# Shaping a nanobody against a Halorhabdus universal stress protein

The target is a universal stress protein from Halorhabdus, or possibly one domain of it. The binding site lies near the end of its chain and takes in a helix, the loops on either side and a strand.

Target sequence: MQVLVGVGGTERSFGALEGALERARQAGDEVAVAVFDDPSATLTREQVRDRISTILEEYDRDVKLQDIDGDPGSQLVQVAENGEFDQLVLGDGNRTPMGKIQLDSIAQFVLFNSHVTVKLVR

Starting nanobody (VHH) sequence: QVQLQESGGGLVQAGGSLRLSCKASGITVSTAIVTWYRQAPGKERELVALISGRRNVITVDSVKGRFTISRDNVQNTVYLEMNNLKPEDTAVYYCNAIGRYGGDQYWGQGTQVTVSS

Modelled complex:
Amino acid sequence: MQVLVGVGGTERSFGALEGALERARQAGDEVAVAVFDDPSATLTREQVRDRISTILEEYDRDVKLQDIDGDPGSQLVQVAENGEFDQLVLGDGNRTPMGKIQLDSIAQFVLFNSHVTVKLVR
Amino acid sequence: QVQLQESGGGLVQAGGSLRLSCKASGITVSTAIVTWYRQAPGKERELVALISGRRNVITVDSVKGRFTISRDNVQNTVYLEMNNLKPEDTAVYYCNAIGRYGGDQYWGQGTQVTVSS
Repeated sequence: MQVLVGVGGTERSFGALEGALERARQAGDEVAVAVFDDPSATLTREQVRDRISTILEEYDRDVKLQDIDGDPGSQLVQVAENGEFDQLVLGDGNRTPMGKIQLDSIAQFVLFNSHVTVKLVR
Repeated sequence: QVQLQESGGGLVQAGGSLRLSCKASGITVSTAIVTWYRQAPGKERELVALISGRRNVITVDSVKGRFTISRDNVQNTVYLEMNNLKPEDTAVYYCNAIGRYGGDQYWGQGTQVTVSS
């Protein structure tokens, strides 16, 4: 299975990458990473890339990284579809008060517009 | 007027099955993001499963393999098939819908699922 992981700098996006790499070890998935600027995160693009590099070293995996410029939602969908990925994985959302979990705007856009299967990691 | 009506909850023994239904009016389930959430007593509401579009079916790991979300576009209804139920699945289950335009969320009133040991 070819899996694209979107990493925008939230802890859930890093957790999504770790989960995808673990599944790839067990099931033989091919993993690629799309790096984008998530407005809900505080890390710079370079800090996100550094954290990804650390994670990749821990899993001893060689994956392709792609920087996303422009609108993250539309670019993630376009990369996933043009690359013929089987799955697009995103970290999802912030903890919500009173038990409401809000899908963030990037996740909503991807879910509305993607023909590629979407997985959200909470 | 968007309305979401949940049904199918109840009391069931551990290992049993239930099918929840979310019948929508005023919003078309085939073009919406429809999500089942649950809230156990004293806990935060959590996402269980969602369906959007042809390929966007998501189920959280804690219920993967046991719960299946599906959609009937003719009846404008989303289902949550729950198998091999466990006491920790006990919660109020809520249907949520987000329409493609406008971004508004809509919630049902919830249906109680109780799994006895």

Every structure and binding effect here is predicted, and none is measured. Residues are numbered sequentially along each chain, without an antibody numbering scheme. Each variant is built on and compared with the parent, the best design so far.

## Side chains facing the helix and strand

With I98F, is the binder predicted to become less sticky toward the target? Yes, much less. The binder's I98, in CDR3, rests against Q108 and F112 of the target helix. With phenylalanine there, no reliable binding arrangement emerges. Both side chains are hydrophobic, so the likely trouble is shape: a broad, rigid ring may not fit where isoleucine does.

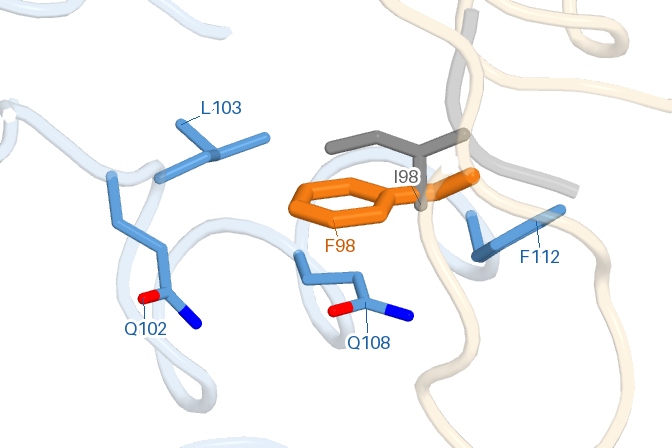
I98F near target Q102, L103, Q108 and F112, with the old side chain gray, the new one orange and the target's residues blue. These views use one predicted model apiece and draw its polar contacts as dashes; only those that persist from model to model count as bonds in the text.

Can I58W out-bind the parent in the model? No, it falls short. The binder's I58, in CDR2, lies against L120 on the target strand. Tryptophan offers more hydrophobic surface, but its double ring may be too bulky here, and the complex cannot be placed with confidence.

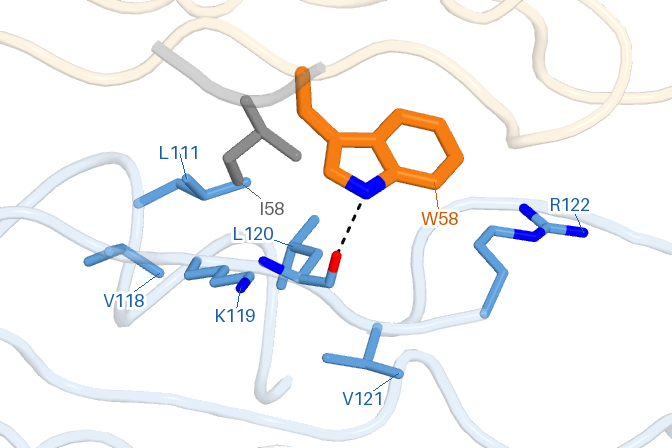
I58W beside target L111 and V118 through R122.

Does T31F/R55K/N56G make this a weaker predicted binder? Yes, far weaker. In the parent, T31 of CDR1 grazes target F112, and R55 of CDR2 has no lasting contact. Its neighbor N56 leans on target V118 and hydrogen-bonds to that residue's backbone. Glycine has no side chain to do either job, which may matter, but the variant's position is uncertain and we cannot blame any single change.

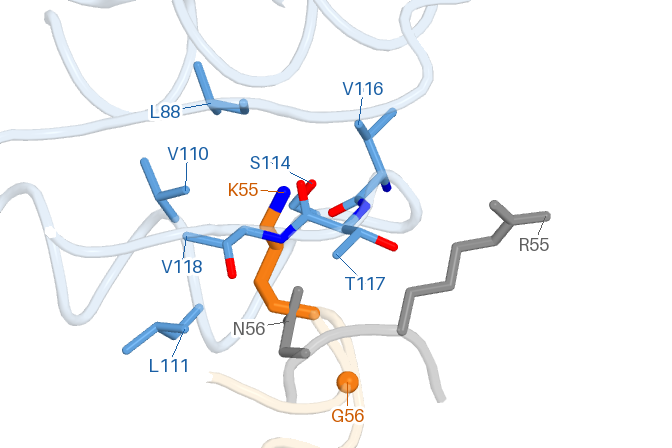
N56G and R55K, with the variant laid onto the parent's pose, near target L111, S114 and V116 through V118.

What about I33V: should we expect a less sticky binder? Yes, by a large margin. The binder's I33, in CDR1, nestles against target Q108, L111 and F112. Valine is just one carbon smaller, yet it yields no dependable model of the complex. This patch seems to need isoleucine's particular reach and shape.

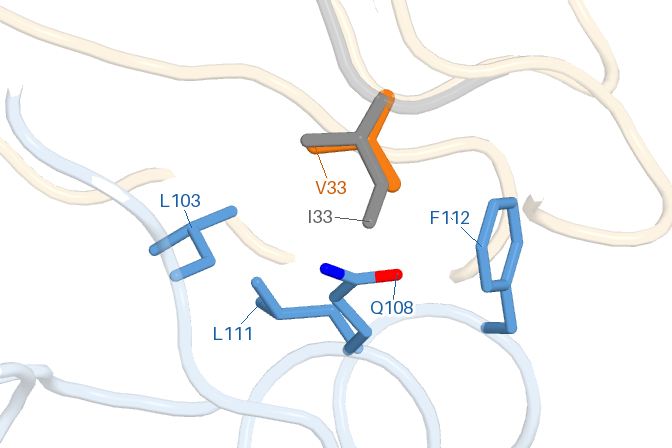
I33V, laid onto the parent's pose, near target L103, Q108, L111 and F112.

Can S52R/I58V/R100K beat the parent's computed binding? No, it roughly ties, and the parent stays. In CDR2, S52 hydrogen-bonds to the backbone of target L111, whereas R52 lies against target F112. The smaller V58 still reaches target L120. In CDR3, R100 rests on target F112 and hydrogen-bonds to its backbone and to N113, while K100 only brushes F112.

The binder's I33 also loses target Q108. Meanwhile, framework Y37 gains target Q102 and a hydrogen bond to the L103 backbone, and framework E46 meets target R122. The gains and losses plausibly cancel.

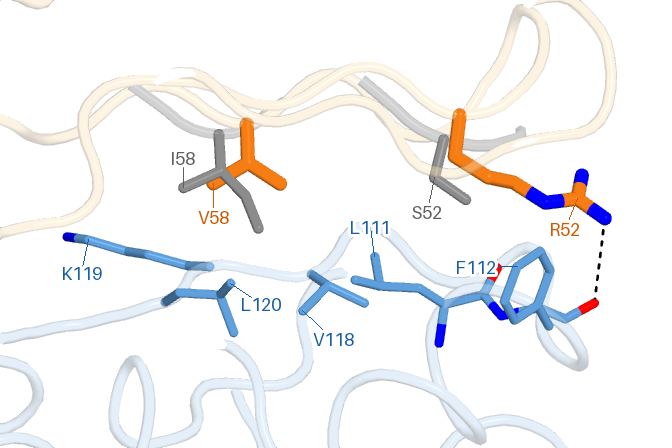
I58V and S52R near target L111, F112, V118, K119 and L120.

## CDR1 and CDR2 along the helix and the loop beyond it

Does T31L weaken predicted binding? Yes, it does. The binder's T31 sits at the fringe, only skimming target F112, and leucine gives no trustworthy pose. The contacts do not explain the loss, though both variants with a larger hydrophobic residue here fare poorly.

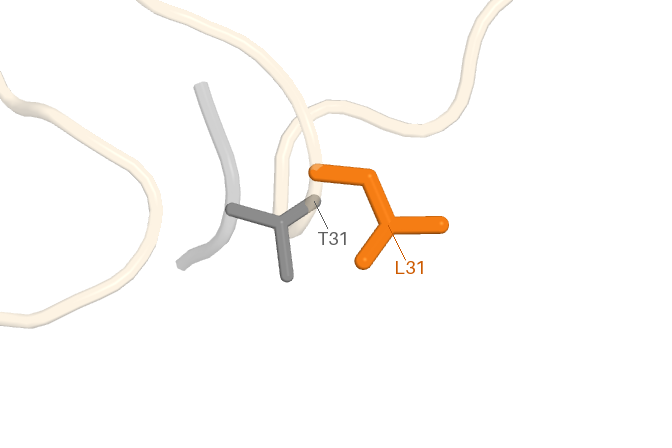
T31L, with no target residue close enough to be drawn.

Tell me, if you can: does N56Q leave the modelled binder less sticky? No, it becomes stickier, and this variant is the new parent. Like asparagine, the binder's Q56 touches target V118 and hydrogen-bonds to its backbone. It also rests on target L111 and bonds to the backbones of S114 and V116.

Why might that help? Glutamine carries the same amide on a longer arm, which probably lets it reach backbone groups in the target loop that asparagine misses.

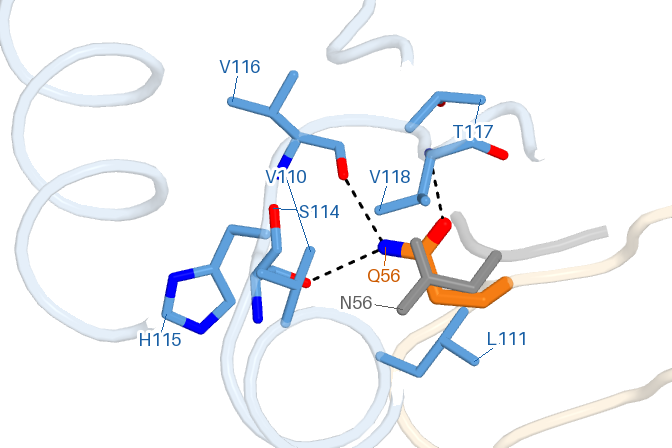
N56Q among target V110, L111 and S114 through V118.

Is I33L/S52T/G99A expected to out-bind this parent? No, they come out about even, and the changes are dropped. The binder's L33 keeps target F112 but loses Q108 and L111. T52 rests against target L111 in place of serine's backbone hydrogen bond, and A99 in CDR3 grazes target F112 just as glycine does. Farther along CDR3, R100 lets go of target F112 and N113, while Y101 settles onto target Q108, F109 and F112, perhaps making up the difference.

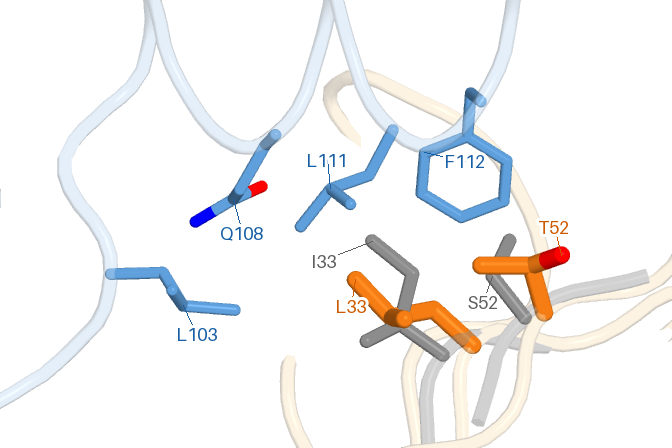
I33L and S52T near target L103, Q108, L111 and F112.

Does I33L alone make a weaker binder in the prediction? Yes, a far weaker one, with no convincing arrangement on the target. Leucine has the same atoms as isoleucine but branches farther from the backbone, so it may fit target Q108, L111 and F112 poorly. The accompanying changes in the previous variant apparently compensate for that. As with valine, hydrophobicity alone seems insufficient.

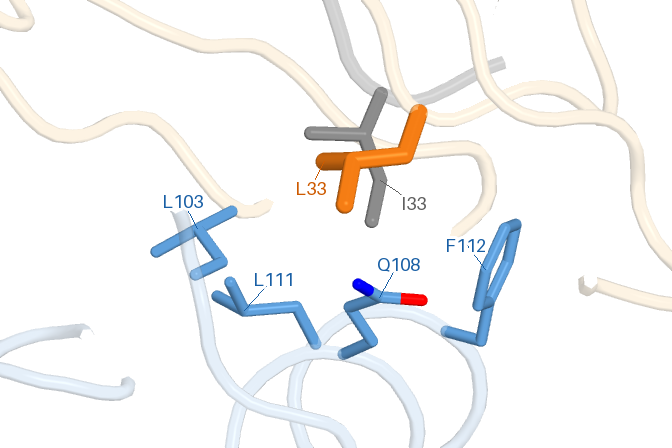
I33L facing target L103, Q108, L111 and F112.

With A32I, does the computed stickiness drop? Yes, sharply. The binder's A32, in CDR1, makes only glancing contact with target F112, and the isoleucine variant has no well-defined pose. A bulky, branched side chain might disturb the loop that presents the binder's I33, but the contacts cannot confirm this.

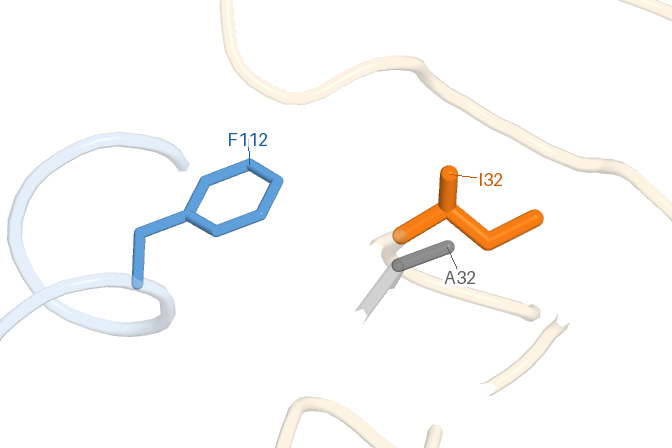
A32I near target F112.

## CDR3 and CDR2 around target F112

Can Y101P out-bind the parent in the model? Yes, it can, and it becomes the parent. The binder's Y101 has no persistent target contact in the old parent, whereas P101 sits against target F112. Next door, the backbone of binder G102 gains a hydrogen bond to target Q108.

Proline's ring suits an aromatic partner and restricts the backbone, so it may both supply a contact and steady CDR3. The gain comes even though binder R100 loses its hold on target F112 and binder I58 slips off target V118.

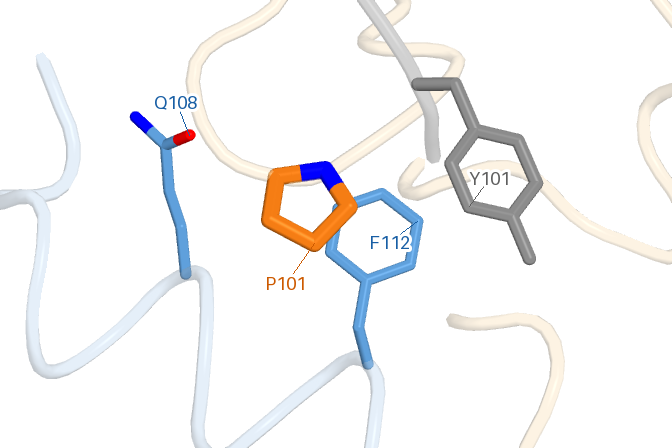
Y101P near target Q108 and F112, with the old binder laid onto the new pose.

Does S52T/G53P/Q105N weaken the predicted binding? No, it strengthens it, and all these changes carry forward. In CDR2, T52 trades serine's hydrogen bond to the target L111 backbone for packing against that residue. P53 meets target F112, where glycine has no steady contact. In CDR3, Q105 brushes target Q102 and Q108, while N105 brushes only Q102. The binder's Q56 gives up target L111 and its bond to the S114 backbone.

Fuller coverage of the hydrophobic helix face is a reasonable explanation, but no variant isolates any of these changes.

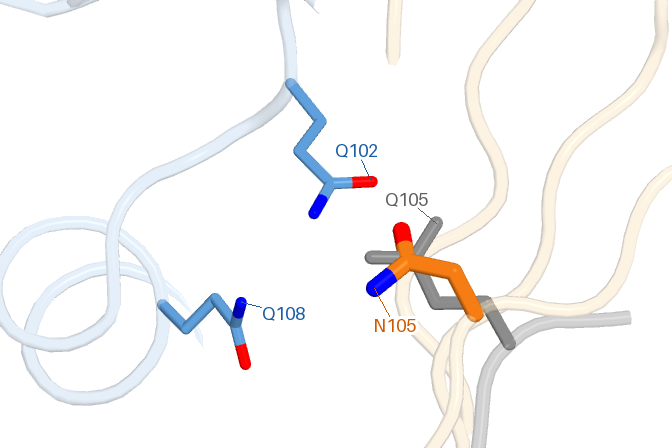
Q105N near target Q102 and Q108.

Would you expect G99M to make the binder less sticky? It is predicted to be about equally sticky, so the parent stays. Despite its length, the binder's M99 merely skims target F112, as glycine does. Elsewhere, framework L47 gains target L103 and binder P101 gains target Q108, without a clear benefit.

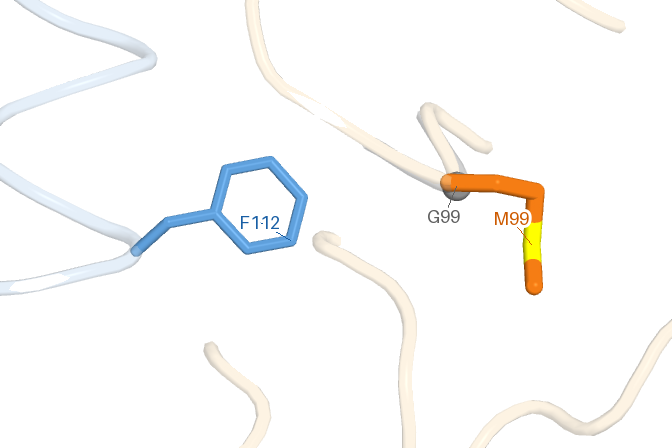
G99M near target F112.

## Along the target's loops, helix and strand

Can T35W improve on the parent's modelled binding? No, it falls far short. The binder's T35, at the end of CDR1, lightly touches target L103. Tryptophan presses against that leucine, and binder Q56 regains its bond to the target S114 backbone. However, binder L50 loses target L103 and binder I98 loses target Q108. The large ring probably crowds its neighbors, so a new contact can come at a heavy price.

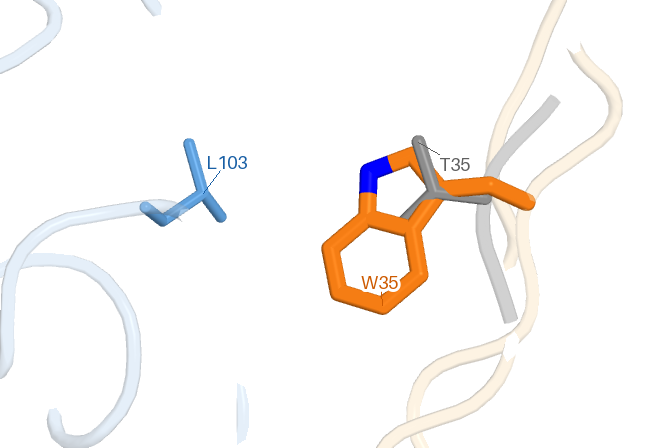
T35W beside target L103.

Does G99K give a weaker predicted binder? No, binding is essentially unchanged, and the parent is kept. Lysine in this CDR3 position grazes target F112 no more than glycine does. Since methionine is also neutral, the side chain probably contributes little to the interface.

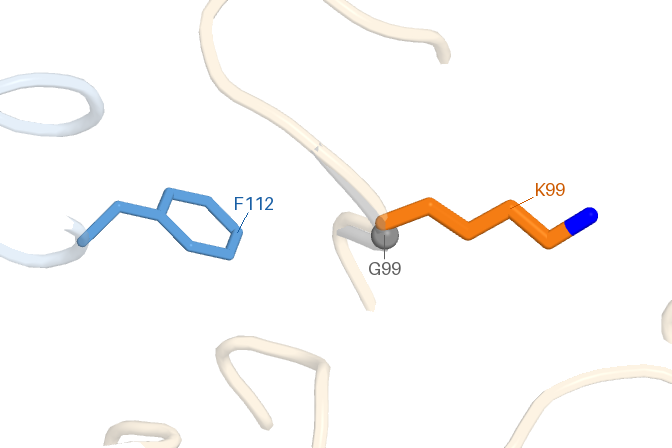
G99K near target F112.

With I58R/G103A/N105Q, is the binder expected to lose stickiness? Yes, a great deal. The binder's I58 now covers target V118 and L120, but R58 leaves both and lies against target K119. In CDR3, A103 skims target Q108 as glycine does, while Q105 goes beyond asparagine's light touch, resting on target Q102 and bonding to the L103 backbone.

Binder I33 gains target Q108, and framework Y37 and R45 bond to the backbones of target L103 and I101, respectively. Against that, binder L47 loses target R122, L50 loses target L103, and Q56 loses target T117. Giving up hydrophobic packing and putting arginine beside a positive lysine could explain the drop, though the changes are not tested separately.

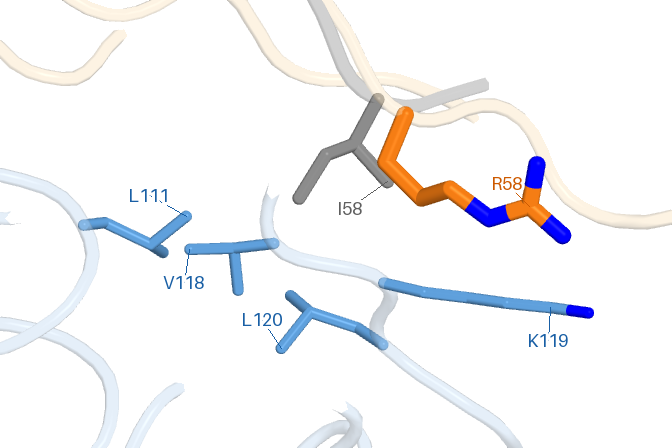
I58R near target L111, V118, K119 and L120.

Can A32G/Q56T/P101A out-bind the parent in the prediction? No, it trails far behind. The binder's G32 grazes target F112 much as alanine does. Q56 bonds to the backbones of target V116 and V118 and rests on T117 and V118, but the shorter T56 holds none of these. P101 covers target F109 and F112, whereas A101 has no stable contact, and binder G102 loses its bond to target Q108.

The binder's R100 returns to target F112 and N113 without rescuing the variant. Losing the glutamine and proline is the likely cause, although we cannot apportion the damage.

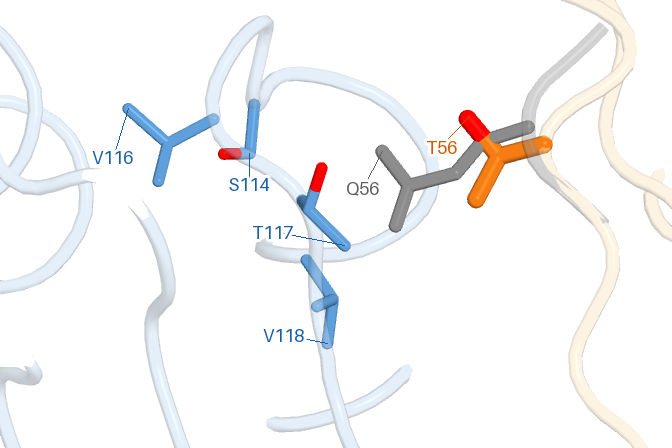
Q56T near target S114, V116, T117 and V118.

## What this target wants from a binder

The best design carries S52T/G53P/N56Q/Y101P/Q105N. It is predicted to bind far better than the starting nanobody, and its modelled interface is moderately confident.

Final sequence: QVQLQESGGGLVQAGGSLRLSCKASGITVSTAIVTWYRQAPGKERELVALITPRRQVITVDSVKGRFTISRDNVQNTVYLEMNNLKPEDTAVYYCNAIGRPGGDNYWGQGTQVTVSS

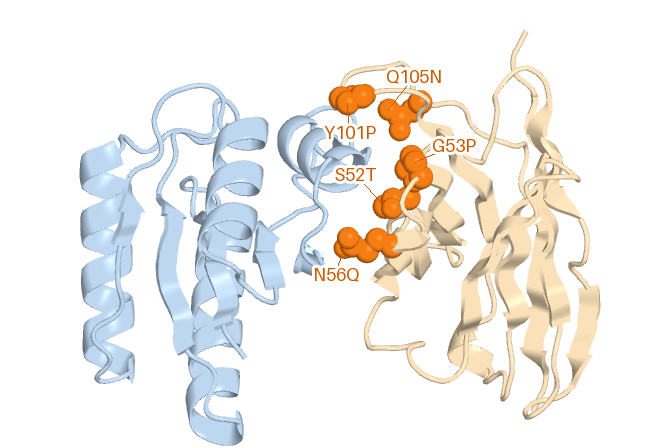
The final complex, with the target pale blue, the binder pale orange and side chains that differ from the start as orange spheres.

On the helix, the predictions favor compact, closely fitting hydrophobic groups. The binder's I33, P53, I98 and P101 surround target F112, with P101 also reaching F109, while binder I33, L50 and T52 cover target L111. Isoleucine is preferred at binder positions 33 and 98, and proline at 101. T52 and P53 are supported only as part of a group with N105.

Beyond the helix, the predictions favor glutamine at binder position 56, long enough to hydrogen-bond to the backbones of target V116 and V118, and a medium-sized hydrophobic residue at 58 for target V118 and L120. Around the rim, binder E44 forms a salt bridge with target R95, binder L47 rests on target R122, and binder R54 and the G102 backbone hydrogen-bond to target H115 and Q108, respectively. Binder position 99 is tolerant but offers no clear gain.

The predictions disfavor added bulk at binder positions 31, 32, 35, 58 and 98, and even conservative lone changes at 33. More tentatively, they argue against a short side chain at 56 or a positive charge at 58.